Designing a minibinder against pseudouridine synthase

Target sequence: MNSRKPRQGQRDNRSSRVNRGSGGGVSRYEADVLGIGTTKGGQPVAPPRERAPKAATRDVHVEEGTRLQKVLAQAGVGSRRHCENLIAEGRVEVDGQVVTELGTRIDPESAVIHVDGDRIQLDDTLVYLAFNKPTGVVSTMQDEEGRPCVGEYLEGRTERLFHVGRLDYDTEGLLLLTNDGNLANRLQHPRYGVEKVYLATIPGPVPRDLGKRMREGIELEDGPAAVDSFKVVDSQPGMALVEIVLHEGRNRIVRRMFEEVGHPVIALARPQVGPVKVGDLRPGKMRPLNKREVAGLYKAAGL

Starting binder, 72 residues: QSAEDFIEEYAKLWHKLMYKYIAFISKDDDDDDDDDDDDDDEKKSRFLKEFREEFQKFMERMQEIYEEERRQ

In silico complex, binder last:
């Protein structure tokens, strides 16, 4: 997540869909920002839970369940002994409650486990993929008649995968795919403005004040938009490569921002979404996310 | 003809830079901390030097092609 504060949600301002032109209460404004809209991390819609005393945690133990250290070891957290130490040190939470008793048994099909605050995924039917979407591919799972789509890259898989968010037809780079509906819904929720890194080639030279303008905000048809970060990678006659960071995802927002300032995007890629980087993954290829990436996405989603 | 080839090759050069930069920013998975500012500046400087050398070679090649066509 933009996590914490600093930069999270860190920074300001949001984006919105084009069709909310009259402005007022567009949800993108509310999901701004960095932000975080007008309130920090959103309204306290529900009060935070107070920590319960340990003595009231008997409901975590399930008599016919599996020993917690065995569950952690089977999930790949570490050796069974290492997992016992984690439990004894109070670093393991089950369903929001710290568990230190080594005899505790849980139901691995229903328990929610965190170790050092990181969600441990126990459901081995869940799939998390990074896809490097090439240009010329629409972000849909089915039939865009006549156009290549993301679903075509998933032929042969048995899981019902869907994309998390979208990339424009002519934008390339990282698109996350999963069958984890709860995570996907939360990552797309405006309150959890996951940071996204974009690289754009634009007509050069880059004006000295462009970064300042982009950070202060550009007026778009559906409201103001600002980048969290702007960096010139290199500038040569006629062309430049720039890097920006955004925490919102209004339709074609990067392209619209650059068009508005007179430097229309020539090519656009998204190499990073939250903790997940495209890395060496070649266009059109997919890879599974590692456990750190999945945990980081869960953390960004407040799960 | 030559102008169209130039535009196409120039776009390819910048696309190559984009992918090189993606690789450059992706290598720092242990982005903590002990990254010294001087170290980052040196890495960025070396990265840009390589691109600018490719840019120079590209421009020299295009100039050679232009001069060969002019002699014909």

The site on this RNA-modifying enzyme is a patch of strands bearing the nonpolar side chains L199, V233, M239 and L241, bordered by polar and charged residues such as E172, D234, Q236, E243 and K277. The binder lays its first helix across the patch, while its second helix runs past target residues 233 to 236. All structures and effects on binding described here come from computer prediction, not laboratory measurement. Each mutant is compared with the parent, meaning the best design up to that point.

1. I22→W. In the binder's first helix, I22 rests against target L199 and P271. The mutant scores far below the parent and is discarded. The model cannot place it reliably on the target, so its contacts are unknown. Most likely the bulky indole does not fit a space that accommodates isoleucine.

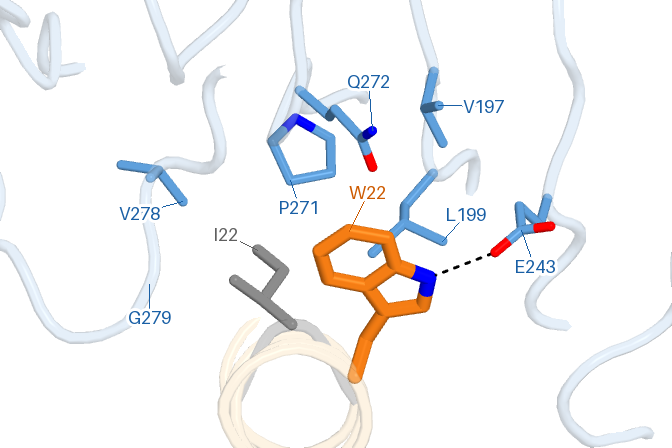
The I22→W swap near target L199, P271 and V278, with the old side chain in gray, the new one in orange and target residues in blue. Throughout, dashed lines are the polar contacts of just the one model drawn; the description keeps to bonds found in a majority of the models.

2. I25→V. Farther along that helix, I25 only grazes target E243 and K277. Predicted affinity is essentially unchanged, and the parent stays. Valine still brushes K277, and the missing carbon probably costs little because this side chain is hardly buried against the target.

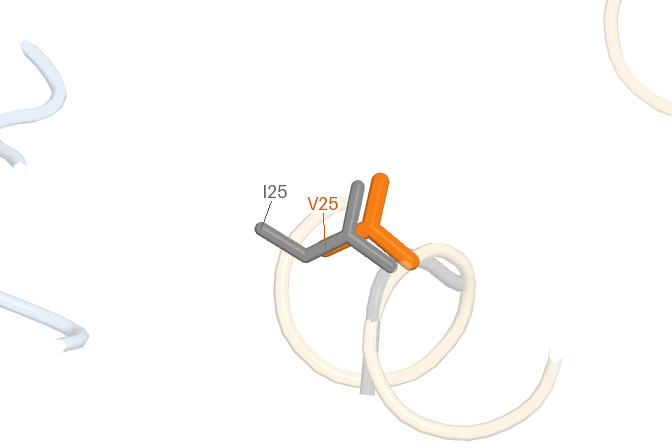
The I25→V swap, with the old binder laid onto the new pose and no target residue close enough to draw.

3. Y21→Q. The ring of Y21, also in the first helix, lies against target L199 and V233. This swap is predicted to diminish binding sharply and is dropped. No dependable binding mode emerges. Glutamine can form hydrogen bonds, but it presumably makes a poor substitute for a broad ring over these nonpolar side chains.

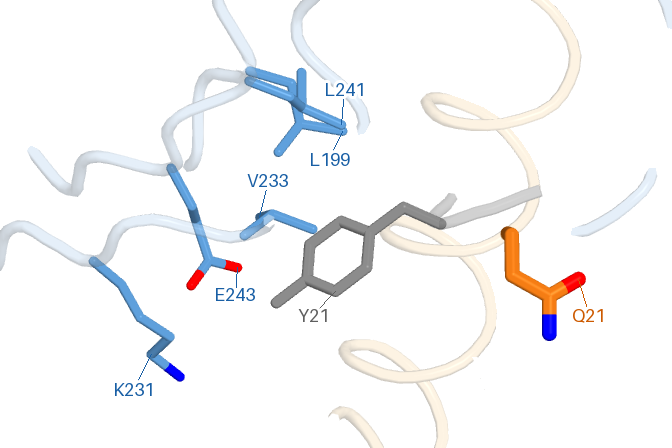
The Y21→Q swap laid onto the parent's pose, among target L199, V233, L241 and E243.

4. F55→Y. In the binder's second helix, F55 leans on target Q236. The mutant outperforms the parent in silico and takes its place. Tyrosine keeps the Q236 contact, and the other differences lie elsewhere: binder Y21 gains a hydrogen bond to target E243, binder Y10 loses its bond to the backbone of target P237, and binder Y19 leaves target P283. A more polar ring may suit this edge of the site, though the contacts do not establish the cause.

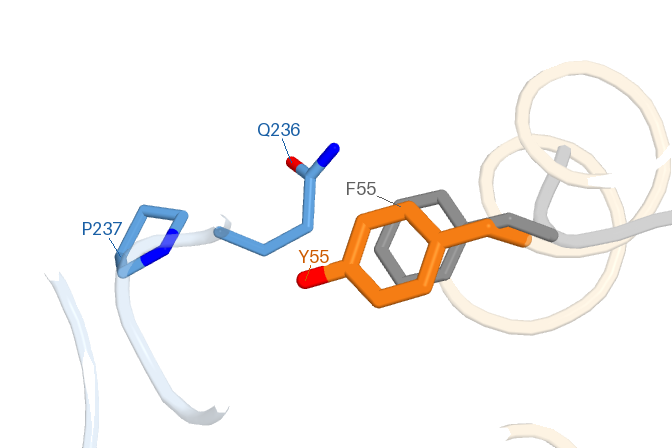
The F55→Y swap beside target Q236 and P237.

5. W14→F and M18→K. Both positions are central in the first helix. W14 covers target D234, Q236 and M239 through L241, while M18 nestles against target L199, A200, L241 and A267. Together the swaps are expected to hurt badly, and neither is kept.

The binder shifts on the target. F14 no longer reaches D234, and K18 forms a salt bridge with target E172, retaining only L241 from the methionine's contacts. Binder Y10 gains a hydrogen bond to the target's G238 backbone, but binder Y19 stops packing on E172 and binder D29 loses its salt bridge to target K277. A smaller ring and a charge in a nonpolar hollow could each be costly, and this mutant cannot separate them.

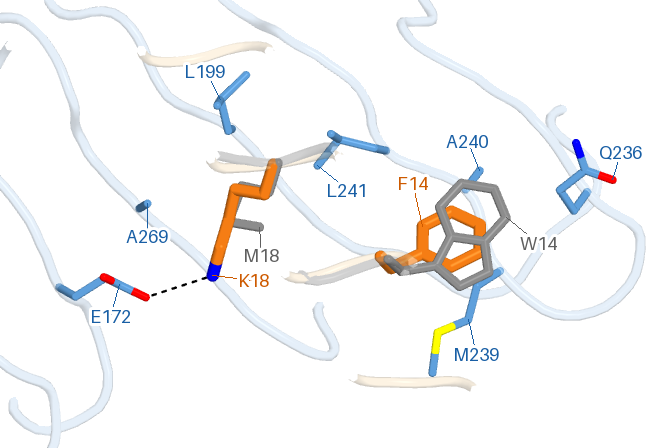
The W14→F and M18→K swaps near target E172, L199, M239 and L241, with the old binder laid onto the new pose.

6. I22→V and R52→F. Binder I22 sits on target L199 and P271, and R52 in the second helix forms a salt bridge with target D234. Predicted affinity decreases steeply, so the parent stands. The mutant's placement is too uncertain to read contacts from. Valine may underfill the space at position 22, and phenylalanine cannot pair with an aspartate's charge, but either swap or both could be responsible.

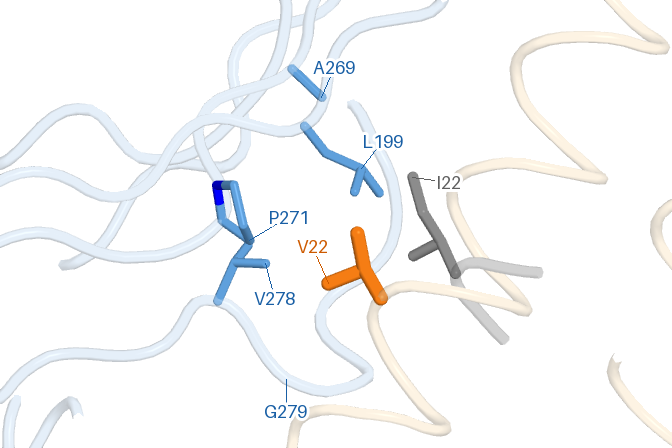
The I22→V swap near target L199, A269 and P271.

7. W14→F and D29→E. W14 spans the target surface from D234 to L241, and D29, in the loop after the binder's first helix, pairs with target K277. The mutant underperforms in silico and is set aside. E29 preserves the salt bridge and also packs against K277, and binder Y10 picks up target G238. F14, however, loses D234 and L241. That reduced coverage is the likelier cause, although the swaps are not separated here.

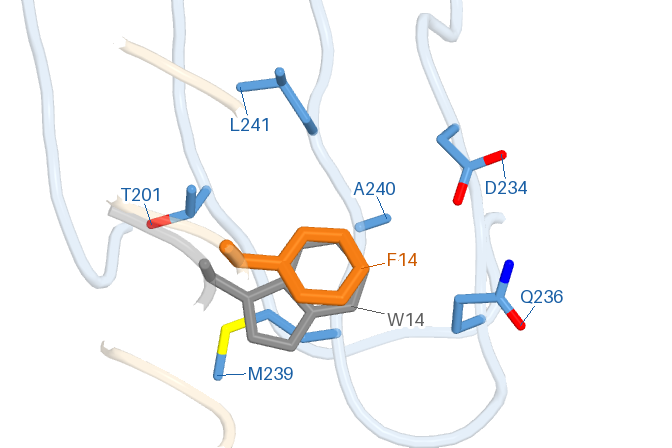
The W14→F swap among target D234, Q236, M239 and L241.

8. Y19→Q and Y55→H. In the first helix, Y19 both packs against and hydrogen-bonds to target E172, while Y55 in the second rests on target Q236. The pair is predicted to boost binding, and this mutant becomes the parent. Q19 keeps the hydrogen bond without the ring packing, H55 stays on Q236, and binder Y10 gains contact with target G238. Smaller polar side chains may suit these polar margins, but the gain cannot be assigned to either swap alone.

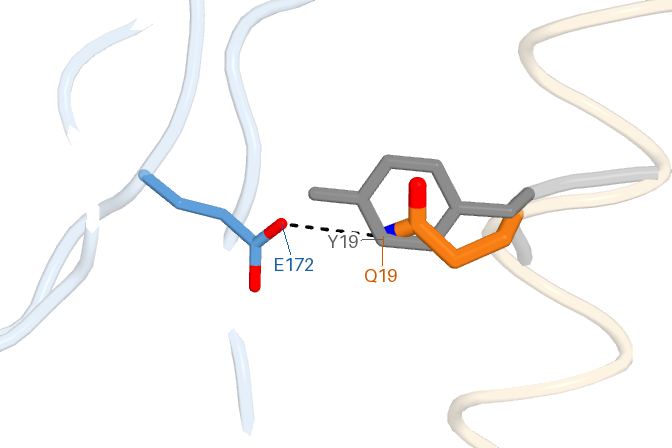
The Y19→Q swap beside target E172.

9. W14→F and H55→Y. In the current parent, W14 touches target T201 as well as D234, Q236 and M239 through L241, and H55 also meets Q236. The result scores far below the parent and is not retained. The model finds no trustworthy pose for it. Since Y55 was accommodated in an earlier parent, suspicion falls mainly on the smaller ring at position 14, though restoring the tyrosine may contribute.

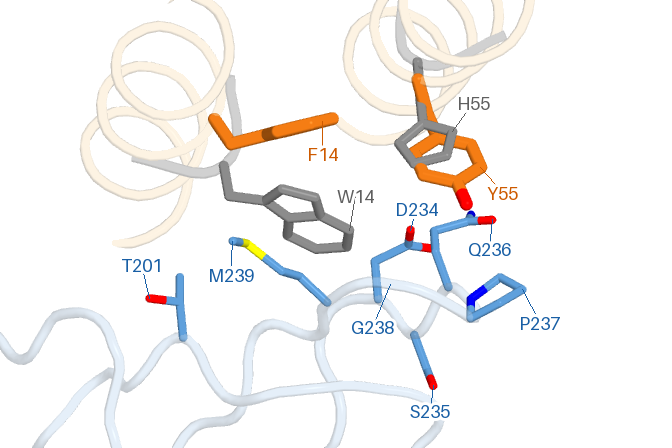
The W14→F and H55→Y swaps laid onto the parent's pose, near target T201, D234, Q236 and M239.

10. D29→E. In this parent, the binder's loop residue D29 has no persistent contact with the target. The swap makes no appreciable difference to predicted binding and is not adopted. E29 finds no lasting partner either, so the earlier salt bridge to target K277 appears dispensable.

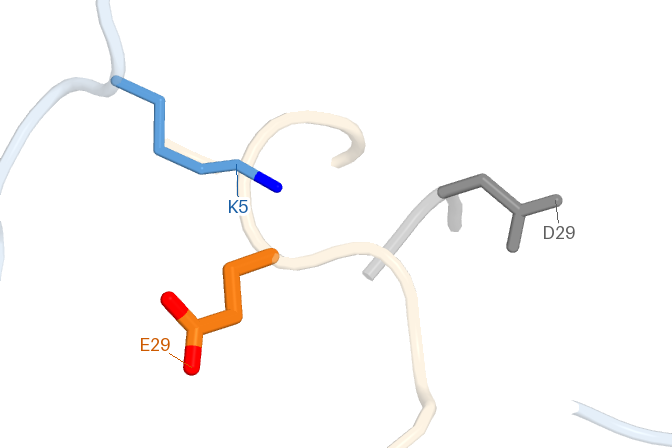
The D29→E swap with target K5, the old binder being laid onto the new pose.

11. H15→Q and K27→E. H15 in the first helix lies against target E172 and hydrogen-bonds to it, whereas loop residue K27 has no regular partner on the target. The mutant scores about level with the parent, which remains in place. Q15 keeps the hydrogen bond but not the packing, and E27 stays unengaged. The essential polar contact apparently survives, and the charge reversal seems too peripheral to matter.

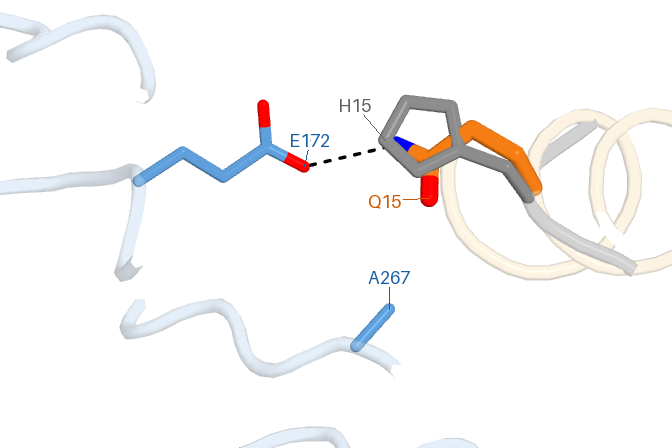
The H15→Q swap near target E172 and A267.

12. Y10→R. Early in the first helix, Y10 lies over target G238 and M239. This change is expected to hurt binding considerably and is rejected. Arginine makes no stable contact and the binder moves, with its W14 losing target D234 and its Y21 no longer packing on target E243. The tyrosine ring probably holds this end of the helix in position in a way that a flexible, charged chain does not.

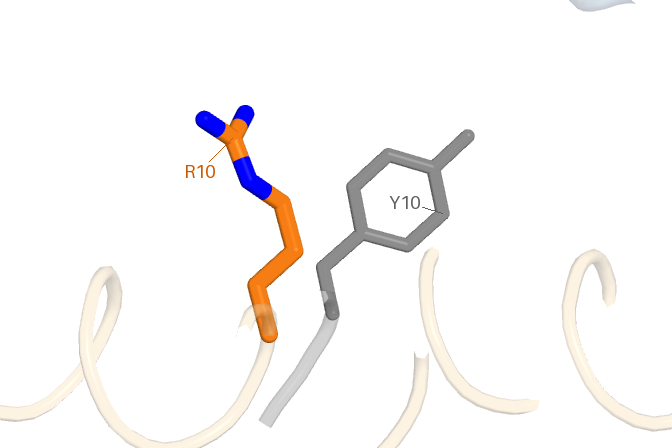
The Y10→R swap, with the old binder laid onto the new pose and no target residue near enough to show.

13. Y21→F. Binder Y21 now packs against target L199, V233 and E243, and hydrogen-bonds to E243. Predicted affinity decreases greatly, and tyrosine is kept. The model cannot settle on a pose for the mutant. Only the hydroxyl has been removed, which suggests that its bond to E243 matters in this parent. Taken with Y21→Q, the position seems to need both the ring and its polar tip.

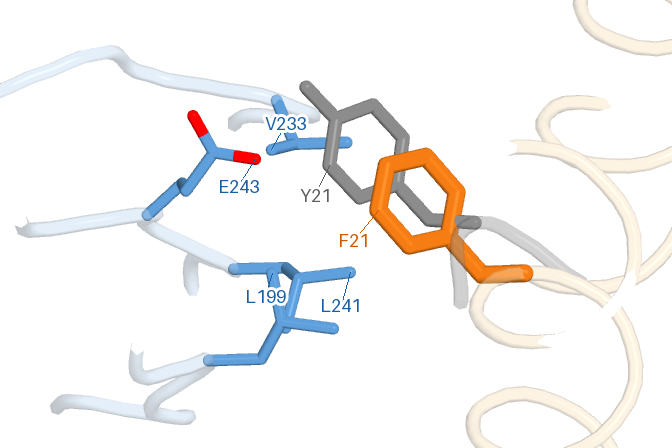
The Y21→F swap among target L199, V233, L241 and E243.

14. H15→Q. This time the binder histidine that packs on and hydrogen-bonds to target E172 is changed alone. The mutant performs much like the parent in silico and does not replace it. Glutamine again supplies the hydrogen bond, so the histidine's packing seems to add little. The similar result in mutant 11 implies that K27→E is close to neutral too.

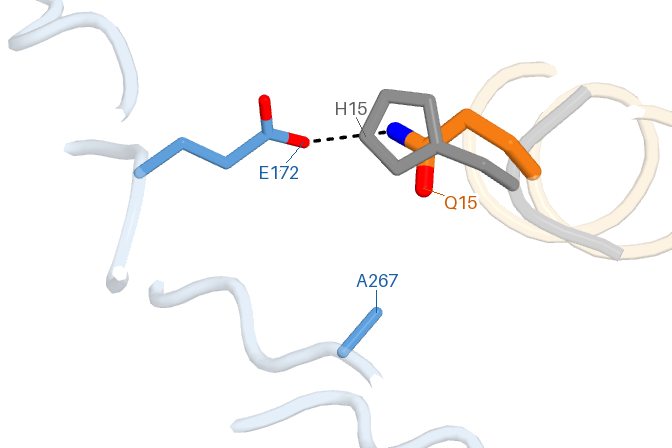
The lone H15→Q swap beside target E172 and A267.

15. W14→F and D29→E. The pair from mutant 7 is applied to the current parent, where W14 contacts target T201, D234, Q236 and M239 through L241, and D29 has no steady partner. The combination underperforms by a wide margin in silico and is discarded. No reliable complex is predicted. Because D29→E alone is neutral on this same parent, the loss points to W14→F, probably because phenylalanine cannot cover the surface that the indole does.

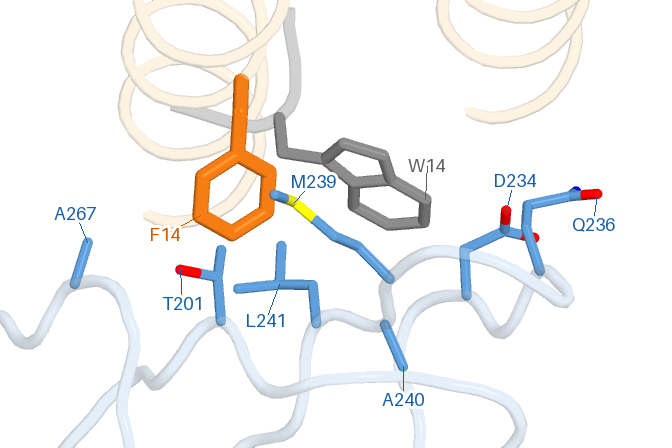
The W14→F swap laid onto the parent's pose, among target T201, D234, M239 and L241.

16. A23→L. Late in the first helix, A23 makes no sustained contact with the target. Predicted affinity holds about steady, and the swap is not carried forward. Leucine does reach target D280, but a nonpolar side chain against a charged residue at the rim presumably gains little.

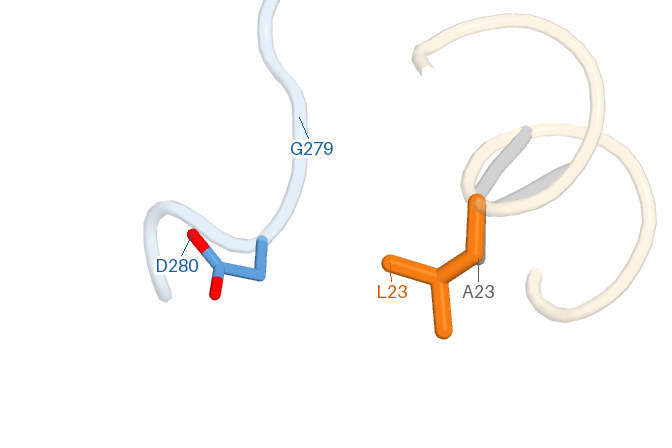
The A23→L swap near target G279 and D280.

The best design overall is mutant 8, which differs from the starting binder by Y19→Q and F55→H, the latter reached by way of tyrosine. It scores far above the start, and its interface is predicted with confidence.

Final binder: QSAEDFIEEYAKLWHKLMQKYIAFISKDDDDDDDDDDDDDDEKKSRFLKEFREEHQKFMERMQEIYEEERRQ

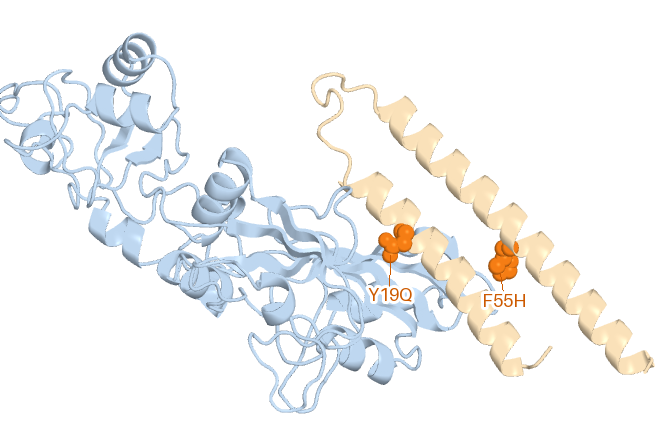
The whole final complex, with the target in pale blue, the binder in pale orange and side chains that differ from the start as orange spheres.

The predictions favor a first helix that fits closely over the target's nonpolar strands. The clearest preferences on the binder are tyrosine at 10 over target G238 and M239, tryptophan at 14 across the surface from T201 to L241, and tyrosine at 21, with its ring on L199 and V233 and its hydroxyl at E243. Isoleucine at 22 suits the space by target L199 and P271, where tryptophan fares poorly. Binder M18, on target L199 and L241, and binder R52, paired with target D234, are also worth keeping, although each was changed only alongside another swap.

Around that core, the predictions favor polar side chains: histidine or glutamine at binder position 15 and glutamine at 19 to hydrogen-bond with target E172, and histidine at 55 against target Q236. The evidence for Q19 and H55 is joint. Binder positions 23, 25, 27 and 29 tolerate the swaps tried but show no predicted gain. The changes to avoid are shrinking the ring at 14, removing either the ring or the hydroxyl at 21, crowding position 22, and putting charged side chains in place of those that cover the nonpolar patch.